# Mutating a nanobody against a tyrosine–tRNA ligase domain

The target was the S4 RNA-binding domain of tyrosine–tRNA ligase from *Chlamydia muridarum*.

Target sequence: KRWLDVVVQLGFCSSKGEARRLIQQRGLYVNQEPLIDEQSVLDGTYLCFDRYILLSQGKKKKQVIDLN

Starting nanobody, numbered sequentially: EVQLVESGGGLVQPGGSLRLSCAASGFTSDIYIMSWVRQAPGKGLEWIGRIITPWDPDYNPSLKSLVTISRDNSKNTLYLQMNSLRAEDTATYYCAKDRINGIVEEGSLDNLDYWGQGTTVTVSS

Folding the sequences together gives this model.
Amino acid sequence: KRWLDVVVQLGFCSSKGEARRLIQQRGLYVNQEPLIDEQSVLDGTYLCFDRYILLSQGKKKKQVIDLN
Amino acid sequence: EVQLVESGGGLVQPGGSLRLSCAASGFTSDIYIMSWVRQAPGKGLEWIGRIITPWDPDYNPSLKSLVTISRDNSKNTLYLQMNSLRAEDTATYYCAKDRINGIVEEGSLDNLDYWGQGTTVTVSS
């Protein structure tokens, strides 16, 4: 599942257009690293403690994703 | 029950440094969200910074050069290092625990559901 789809499903972004623009602007962070490729996918390599991922929109807001 | 106990406050001269501790207990989470917050006499609450473990802390931009938040994973203890202290840094300093679910906005105190008793720092000649 692509990160741009994930952030919309979570309500972190309001639309895929917003999510795509945010990624293009290097404003979407996963585990405090900016996403570069808008085609990048959520997979197990992002998990902390096999369960958690941190999303950030710049310094404005953050959300912990709990995959269990 | 969640308990947060701050310590390390006291009297310090201008230009000095001080490290505050927050001993946390009563929760069993691999991750947690905690903030340092202060209240100067006669003033409102001022957010200092937040840590979402295991990720790096965020800071109030106006205080970022003066403070460092760190933790000791083995002791479930959060620290606030303060340097180059000034009289205006006189305040009661609190640690507080946020809930983990939902969106956390920079500087927000809205979701701080557990607070310590505070420790008082006085910066005076």
């Amino acid at each position: 599942k692509r990160w741009l789809d994930v952030v919309v499903q979570l309500g972190f972004c309001s639309s895929k257009g917003e999510a795509r623009r945010l990624i293009q602007q290097r404003g979407l962070y996963v585990n405090q690293e900016p996403l570069i490729d808008e085609q990048s996918v959520l997979d197990g390599t992002y998990l902390c403690f096999d369960r958690y991922i941190l999303l950030s929109q710049g310094k404005k807001k953050k959300q912990v994703i709990d995959l269990n | 029950e969640v308990q947060l106990v701050e310590s390390g406050g006291g009297l310090v001269q201008p230009g000095g440094s001080l490290r505050l501790s927050c001993a946390a207990s009563g929760f069993t989470s691999d991750i947690y969200i905690m903030s340092w917050v202060r209240q100067a006499p006669g003033k409102g609450l001022e957010w200092i910074g937040r840590i979402i473990t295991p990720w790096d802390p965020d800071y109030n931009p106006s205080l970022k050069s003066l403070v460092t938040i760190s933790r000791d994973n083995s002791k479930n203890t959060l620290y606030l290092q303060m340097n180059s202290l000034r009289a205006e840094d006189t305040a009661t300093y609190y640690c507080a625990k946020d809930r983990i679910n939902g969106i956390v906005e920079e500087g927000s105190l809205d979701n701080l559901d557990y607070w310590g008793q505070g420790t008082t720092v006085t910066v005076s000649s």

All structures and binding effects described here came from computation rather than measurement.

## Pro54→Phe

Pro54, in the nanobody's CDR2, rested against target Phe49. Replacing it with phenylalanine was predicted to weaken binding, so the starting sequence remained the working design. The candidate could not be placed reliably on the target. Proline's compact, rigid ring may have shaped the loop in a way that a bulky aromatic could not.

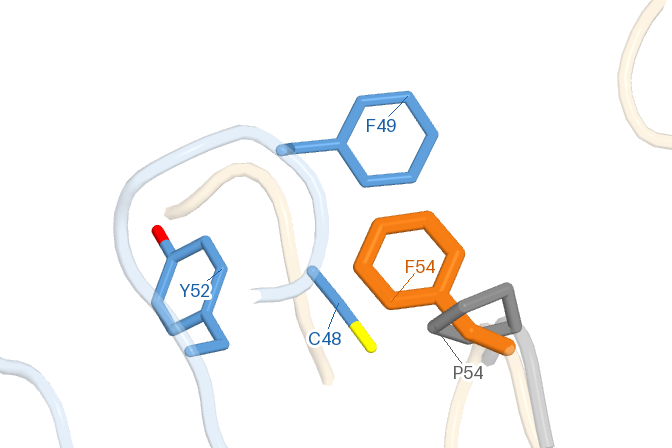
Pro54→Phe near target Cys48, Phe49 and Tyr52, with the old side chain in gray, the new one in orange and target residues in blue. Here and below, any dashes link polar atoms that lie close in one sampled model; the text goes by what most predictions agree on, which may be fewer bonds.

## Ile31→Glu

In CDR1, Ile31 touched target Phe49, Tyr52 and Val64. With glutamate there, predicted affinity decreased sharply, and the mutation was dropped. No dependable binding geometry emerged, probably because a carboxylate is costly to bury against such a hydrophobic patch.

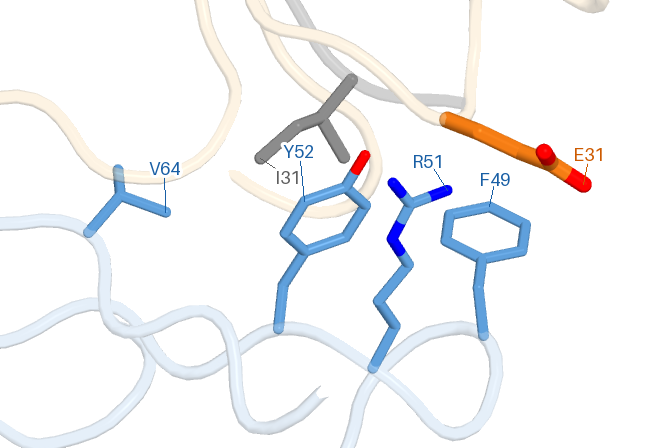
Ile31→Glu beside target Phe49, Arg51, Tyr52 and Val64.

## Ile31→Val + Ile100→Leu

This candidate shortened Ile31 and reshaped CDR3's Ile100, which also contacted target Val64. It was expected to be a stronger binder and became the working design. Val31 still met target Phe49, Tyr52 and Val64, while Leu100 stayed against Val64. The pair may have fitted the same nonpolar surface more comfortably, but neither mutation could be credited alone.

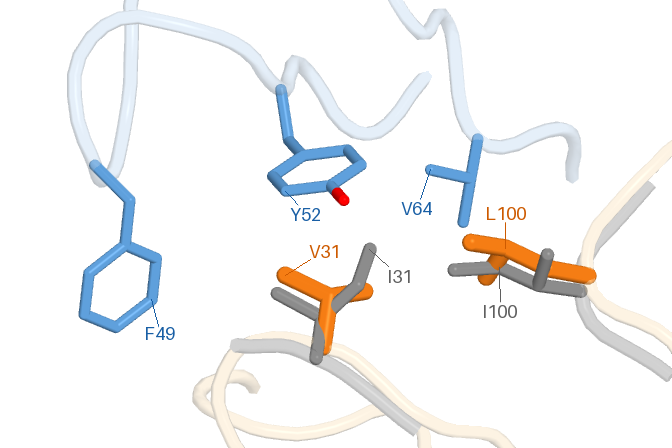
Ile31→Val + Ile100→Leu with target Phe49, Tyr52 and Val64.

## Asp30→Ser

Asp30 in CDR1 lay against target Phe49. Serine was expected to reduce affinity greatly, so aspartate stayed. The modelled complex was too uncertain to show new contacts. Serine is smaller and uncharged, and either difference might have mattered.

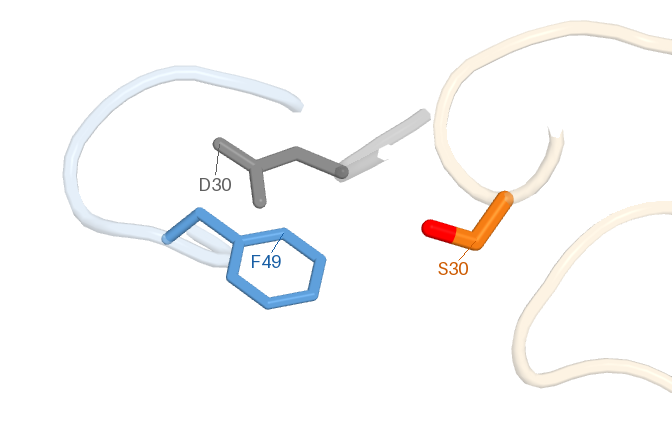
Asp30→Ser near target Phe49, with the candidate laid onto the working design's pose.

## Val104→Gln

Val104 in CDR3 formed a backbone-to-backbone hydrogen bond with target Lys62. Predicted binding was weaker with glutamine, and valine was retained.

Gln104 preserved the bond and also leaned against Lys62. Nanobody Asp58 gained packing with that lysine too, but lost a salt bridge to target Lys59. The added contacts may not have repaid the loss of that charge pair.

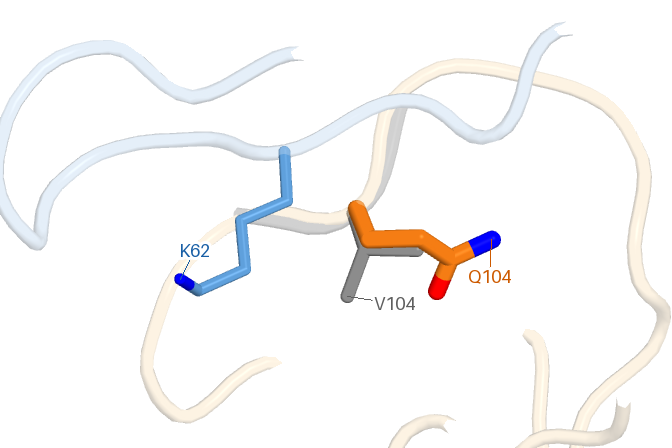
Val104→Gln alongside target Lys62.

## Glu105→Tyr

CDR3's Glu105 only grazed target Lys60 and Lys61. Tyrosine was predicted to strengthen binding and was carried forward. Tyr105 settled against Lys61. Lysine has a long hydrocarbon stem beneath its charged tip, and an aromatic ring plausibly gained more from that surface than glutamate had gained from the nearby charge.

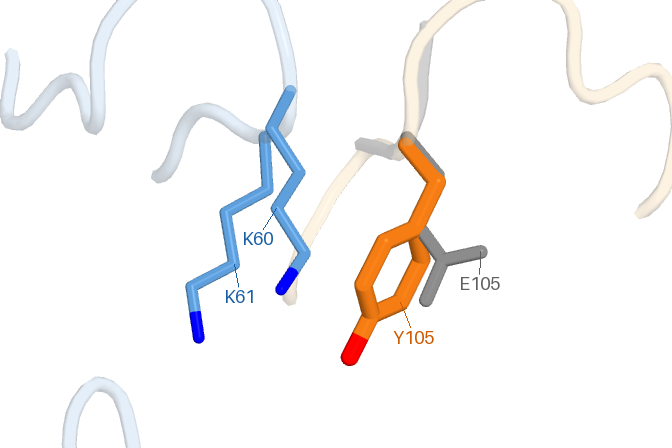
Glu105→Tyr beside target Lys60 and Lys61.

## Val31→Thr + Gly102→Val

Nanobody Val31 contacted target Phe49, Tyr52 and Val64, while Gly102 in CDR3 brushed target Lys62 and Gln63. Mutating both gave a candidate expected to be a much weaker binder, and it was set aside.

Its placement on the target was unresolved. Threonine may have brought an unwelcome hydroxyl to the hydrophobic patch, or valine may have crowded a spot suited to glycine. The two effects could not be separated.

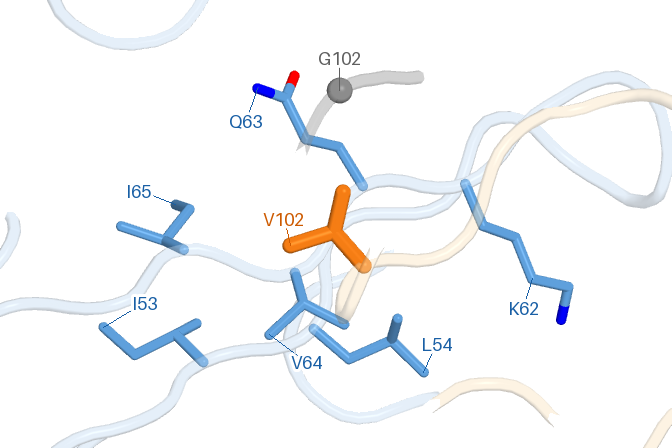
Gly102→Val, laid onto the working design's pose, with target Ile53, Leu54, Lys62, Gln63, Val64 and Ile65.

## Leu112→Ile

Leu112 in CDR3 had no lasting contact with the target. Predicted affinity increased with isoleucine, which joined the working design. Ile112 likewise stayed off the interface, but nanobody Ile52 gained a contact with target Leu54. This suggested an indirect effect, perhaps a small adjustment in how the binding loops sat.

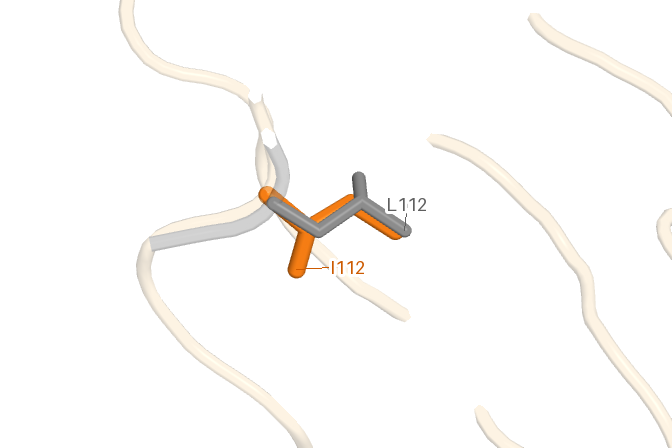
Leu112→Ile, with no target residue close enough to be drawn.

## Glu106→Asp

Glu106 in CDR3 lay along target Lys59 and Lys60, and its backbone hydrogen-bonded to that of Lys60. Shortening it to aspartate was predicted to weaken binding substantially, so glutamate was kept.

Asp106 retained the Lys60 interactions and formed a salt bridge with target Lys62, but lost the packing against Lys59. Elsewhere, nanobody Trp55 gained a hydrogen bond to target Asn31 and contact with target Tyr52, while nanobody Ile52 parted from target Leu54. The lost packing may have outweighed all these additions.

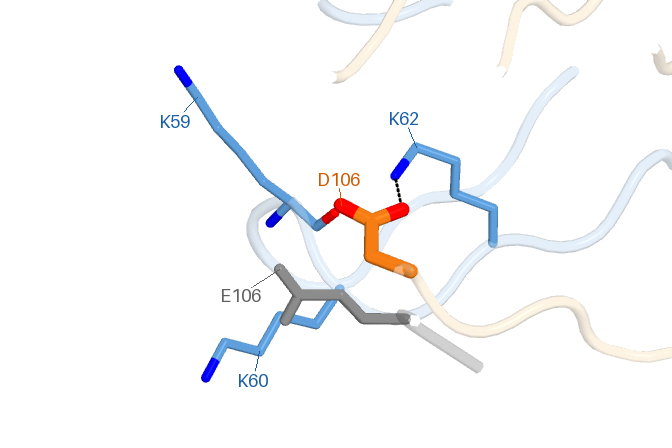
Glu106→Asp among target Lys59, Lys60 and Lys62.

## Ile52→Val

CDR2's Ile52 nestled against target Leu54 and Lys62. Trimming it to valine made predicted binding far weaker, and the working design was left alone. No convincing bound arrangement was found. Isoleucine's extra carbon may have been needed to fill the space between these target strand residues.

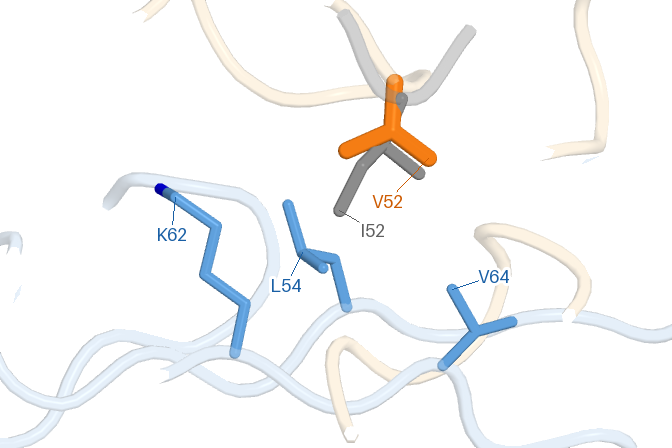
Ile52→Val, laid onto the working design's pose, near target Leu54, Lys62 and Val64.

## Tyr105→Trp

Nanobody Tyr105, which rested on target Lys61, was exchanged for a larger aromatic. Predicted affinity was essentially unchanged, and tyrosine stayed. Trp105 reached target Lys60 as well as Lys61, suggesting that tyrosine already supplied most of the useful ring contact.

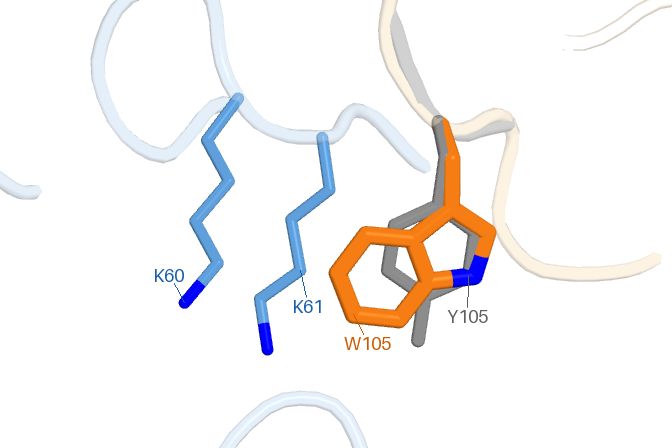
Tyr105→Trp with target Lys60 and Lys61.

## Asp30→Tyr

Here an aromatic replaced nanobody Asp30, next to target Phe49. The mutation was expected to reduce affinity markedly and was not adopted.

Tyr30 still touched Phe49, but other contacts shifted. Nanobody Ile33 and Ile52 picked up target Val64, and nanobody Leu100 reached target Asp66. Meanwhile, nanobody Val31 and Trp55 lost target Val64 and Ile53, respectively. The large ring may have pushed the interface into a less favorable arrangement.

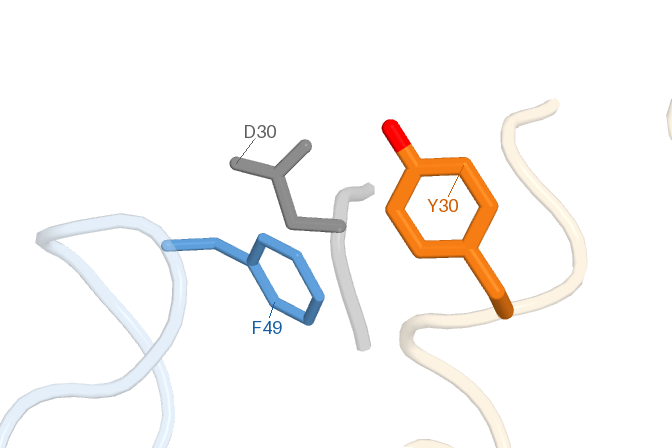
Asp30→Tyr beside target Phe49, with the earlier nanobody laid onto the candidate's pose.

## Glu106→Tyr

This mutation removed the charge of nanobody Glu106, which contacted target Lys59 and Lys60. The candidate was expected to bind about as well as the working design and did not replace it. Tyr106 kept contact with both lysines and the backbone bond to Lys60. Taken with the aspartate result, this implied that reach mattered more here than negative charge.

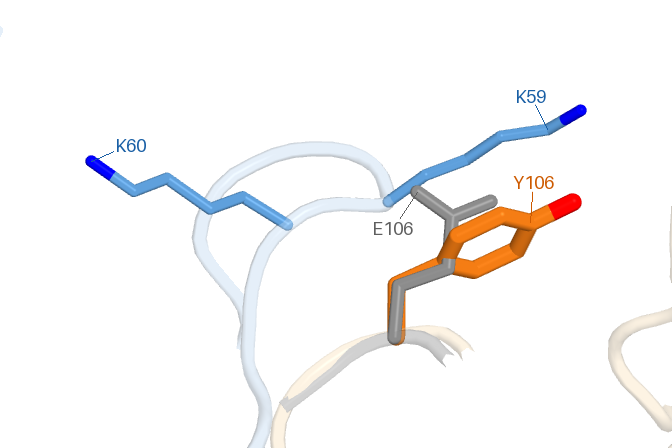
Glu106→Tyr alongside target Lys59 and Lys60.

## Asp30→Arg + Asp98→Glu

Nanobody Asp30 bordered target Phe49, whereas Asp98 in CDR3 had no persistent target partner. Together, the mutations left predicted binding about the same, and neither was carried forward.

Arg30 maintained the Phe49 contact, and Glu98 gained no steady partner. Given the serine and tyrosine results, position 30 may have preferred a charged residue of either sign, although Glu98 could have masked an effect of arginine.

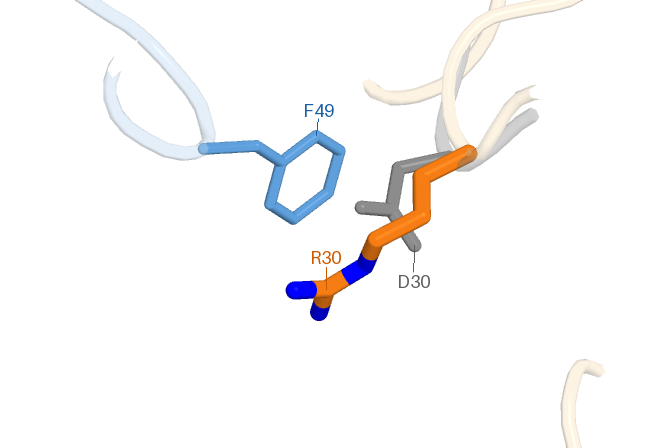
Asp30→Arg next to target Phe49.

## Trp55→Ile + Leu100→Met

Trp55 in CDR2 spread across target Asn31, Gln32, Cys48, Ile53 and Leu54, and nanobody Leu100 met target Val64. Predicted affinity decreased steeply when both were replaced, so the pair was discarded.

The candidate had no well-defined position on the target. Losing the broad indole ring was a plausible cause, but the more flexible methionine might also have contributed.

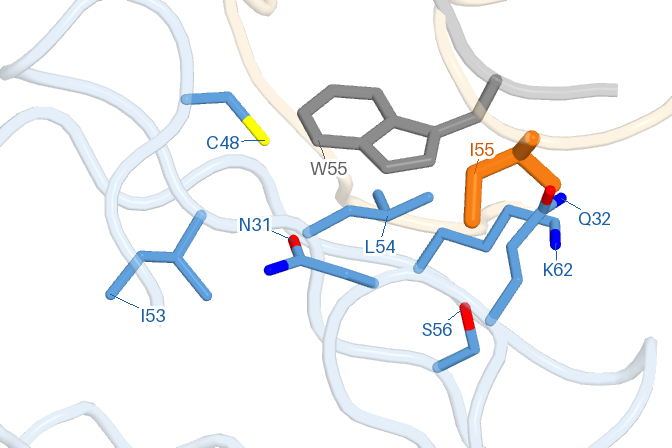
Trp55→Ile, laid onto the working design's pose, with target Asn31, Gln32, Cys48, Ile53, Leu54, Ser56 and Lys62.

## Pro54→Thr

Nanobody Pro54, still against target Phe49, was changed to a small polar residue. This candidate was expected to be a far weaker binder, and proline remained. Its contacts could not be assigned with confidence. Since both threonine and phenylalanine lowered predicted affinity, loss of proline's backbone constraint seemed a likelier explanation than size alone.

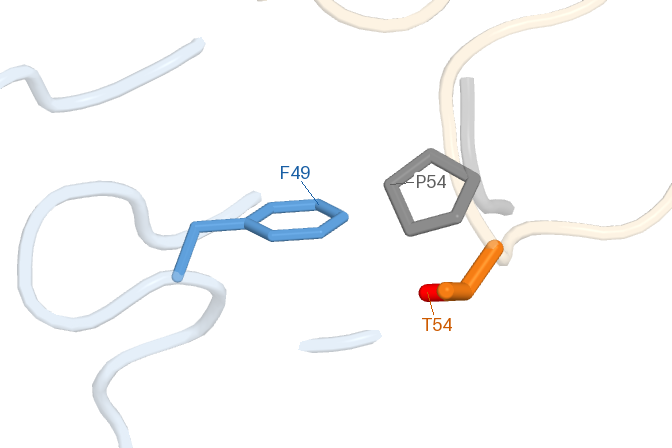
Pro54→Thr, laid onto the working design's pose, beside target Phe49.

## Tyr105→Asp

Aspartate replaced the ring of nanobody Tyr105, which lay against target Lys61. The mutation was predicted to weaken binding and was not kept. Like the original glutamate, Asp105 made only glancing contact with target Lys60 and Lys61, supporting the idea that aromatic packing served this position better than an opposite charge.

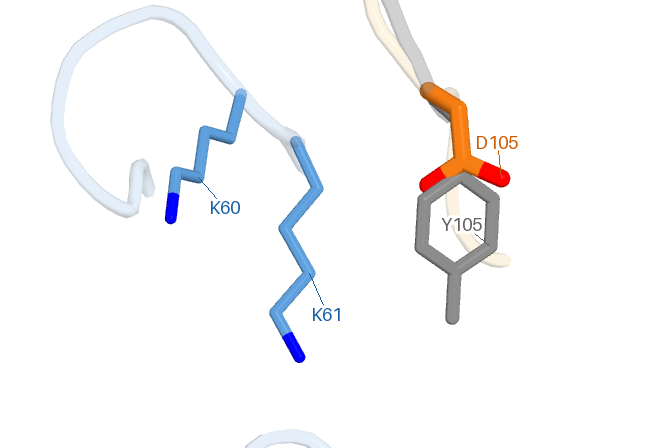
Tyr105→Asp near target Lys60 and Lys61.

## The resulting design

The best design overall carried Ile31→Val + Ile100→Leu + Glu105→Tyr + Leu112→Ile. It was expected to be a much stronger binder than the starting nanobody, and its interface was modelled with confidence.

Final sequence: EVQLVESGGGLVQPGGSLRLSCAASGFTSDVYIMSWVRQAPGKGLEWIGRIITPWDPDYNPSLKSLVTISRDNSKNTLYLQMNSLRAEDTATYYCAKDRLNGIVYEGSLDNIDYWGQGTTVTVSS

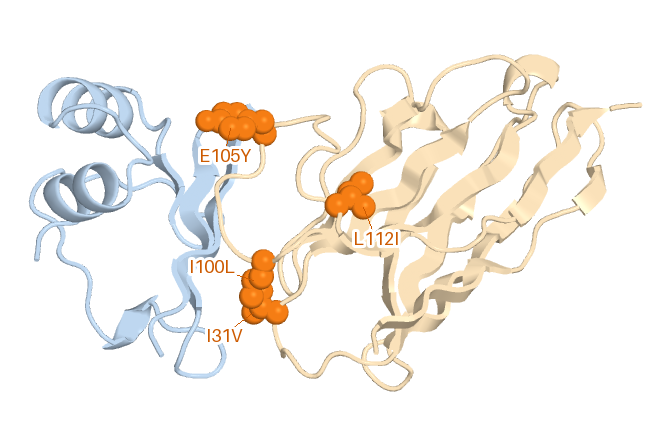
The whole final complex, with the target in pale blue, the nanobody in pale orange and the mutated side chains as orange spheres.

## What this target wants from a binder

Against target Phe49, Tyr52 and Val64, the predictions favored aliphatic side chains, with nanobody Val31 and Leu100 preferred as a pair. In CDR2 they favored proline at 54, the full length of isoleucine at 52 and probably a broad tryptophan at 55. Off the interface, they preferred isoleucine to leucine at 112.

Along the target's lysine-rich stretch, the favored model used backbone hydrogen bonds from nanobody Val104 and Glu106, an aromatic ring at 105, and enough reach at 106 to meet target Lys59. Nanobody Asp58 formed salt bridges with target Lys59 and Lys62, and nanobody Ile103 contacted target Phe12, Lys61 and Gln63, although neither position was varied.

The predictions argued against acidic residues at nanobody positions 31 and 105, serine or tyrosine at 30, glutamine at 104, shortening at 52 or 106, and replacing Pro54. They generally favored preserving close packing over adding contacts at its expense.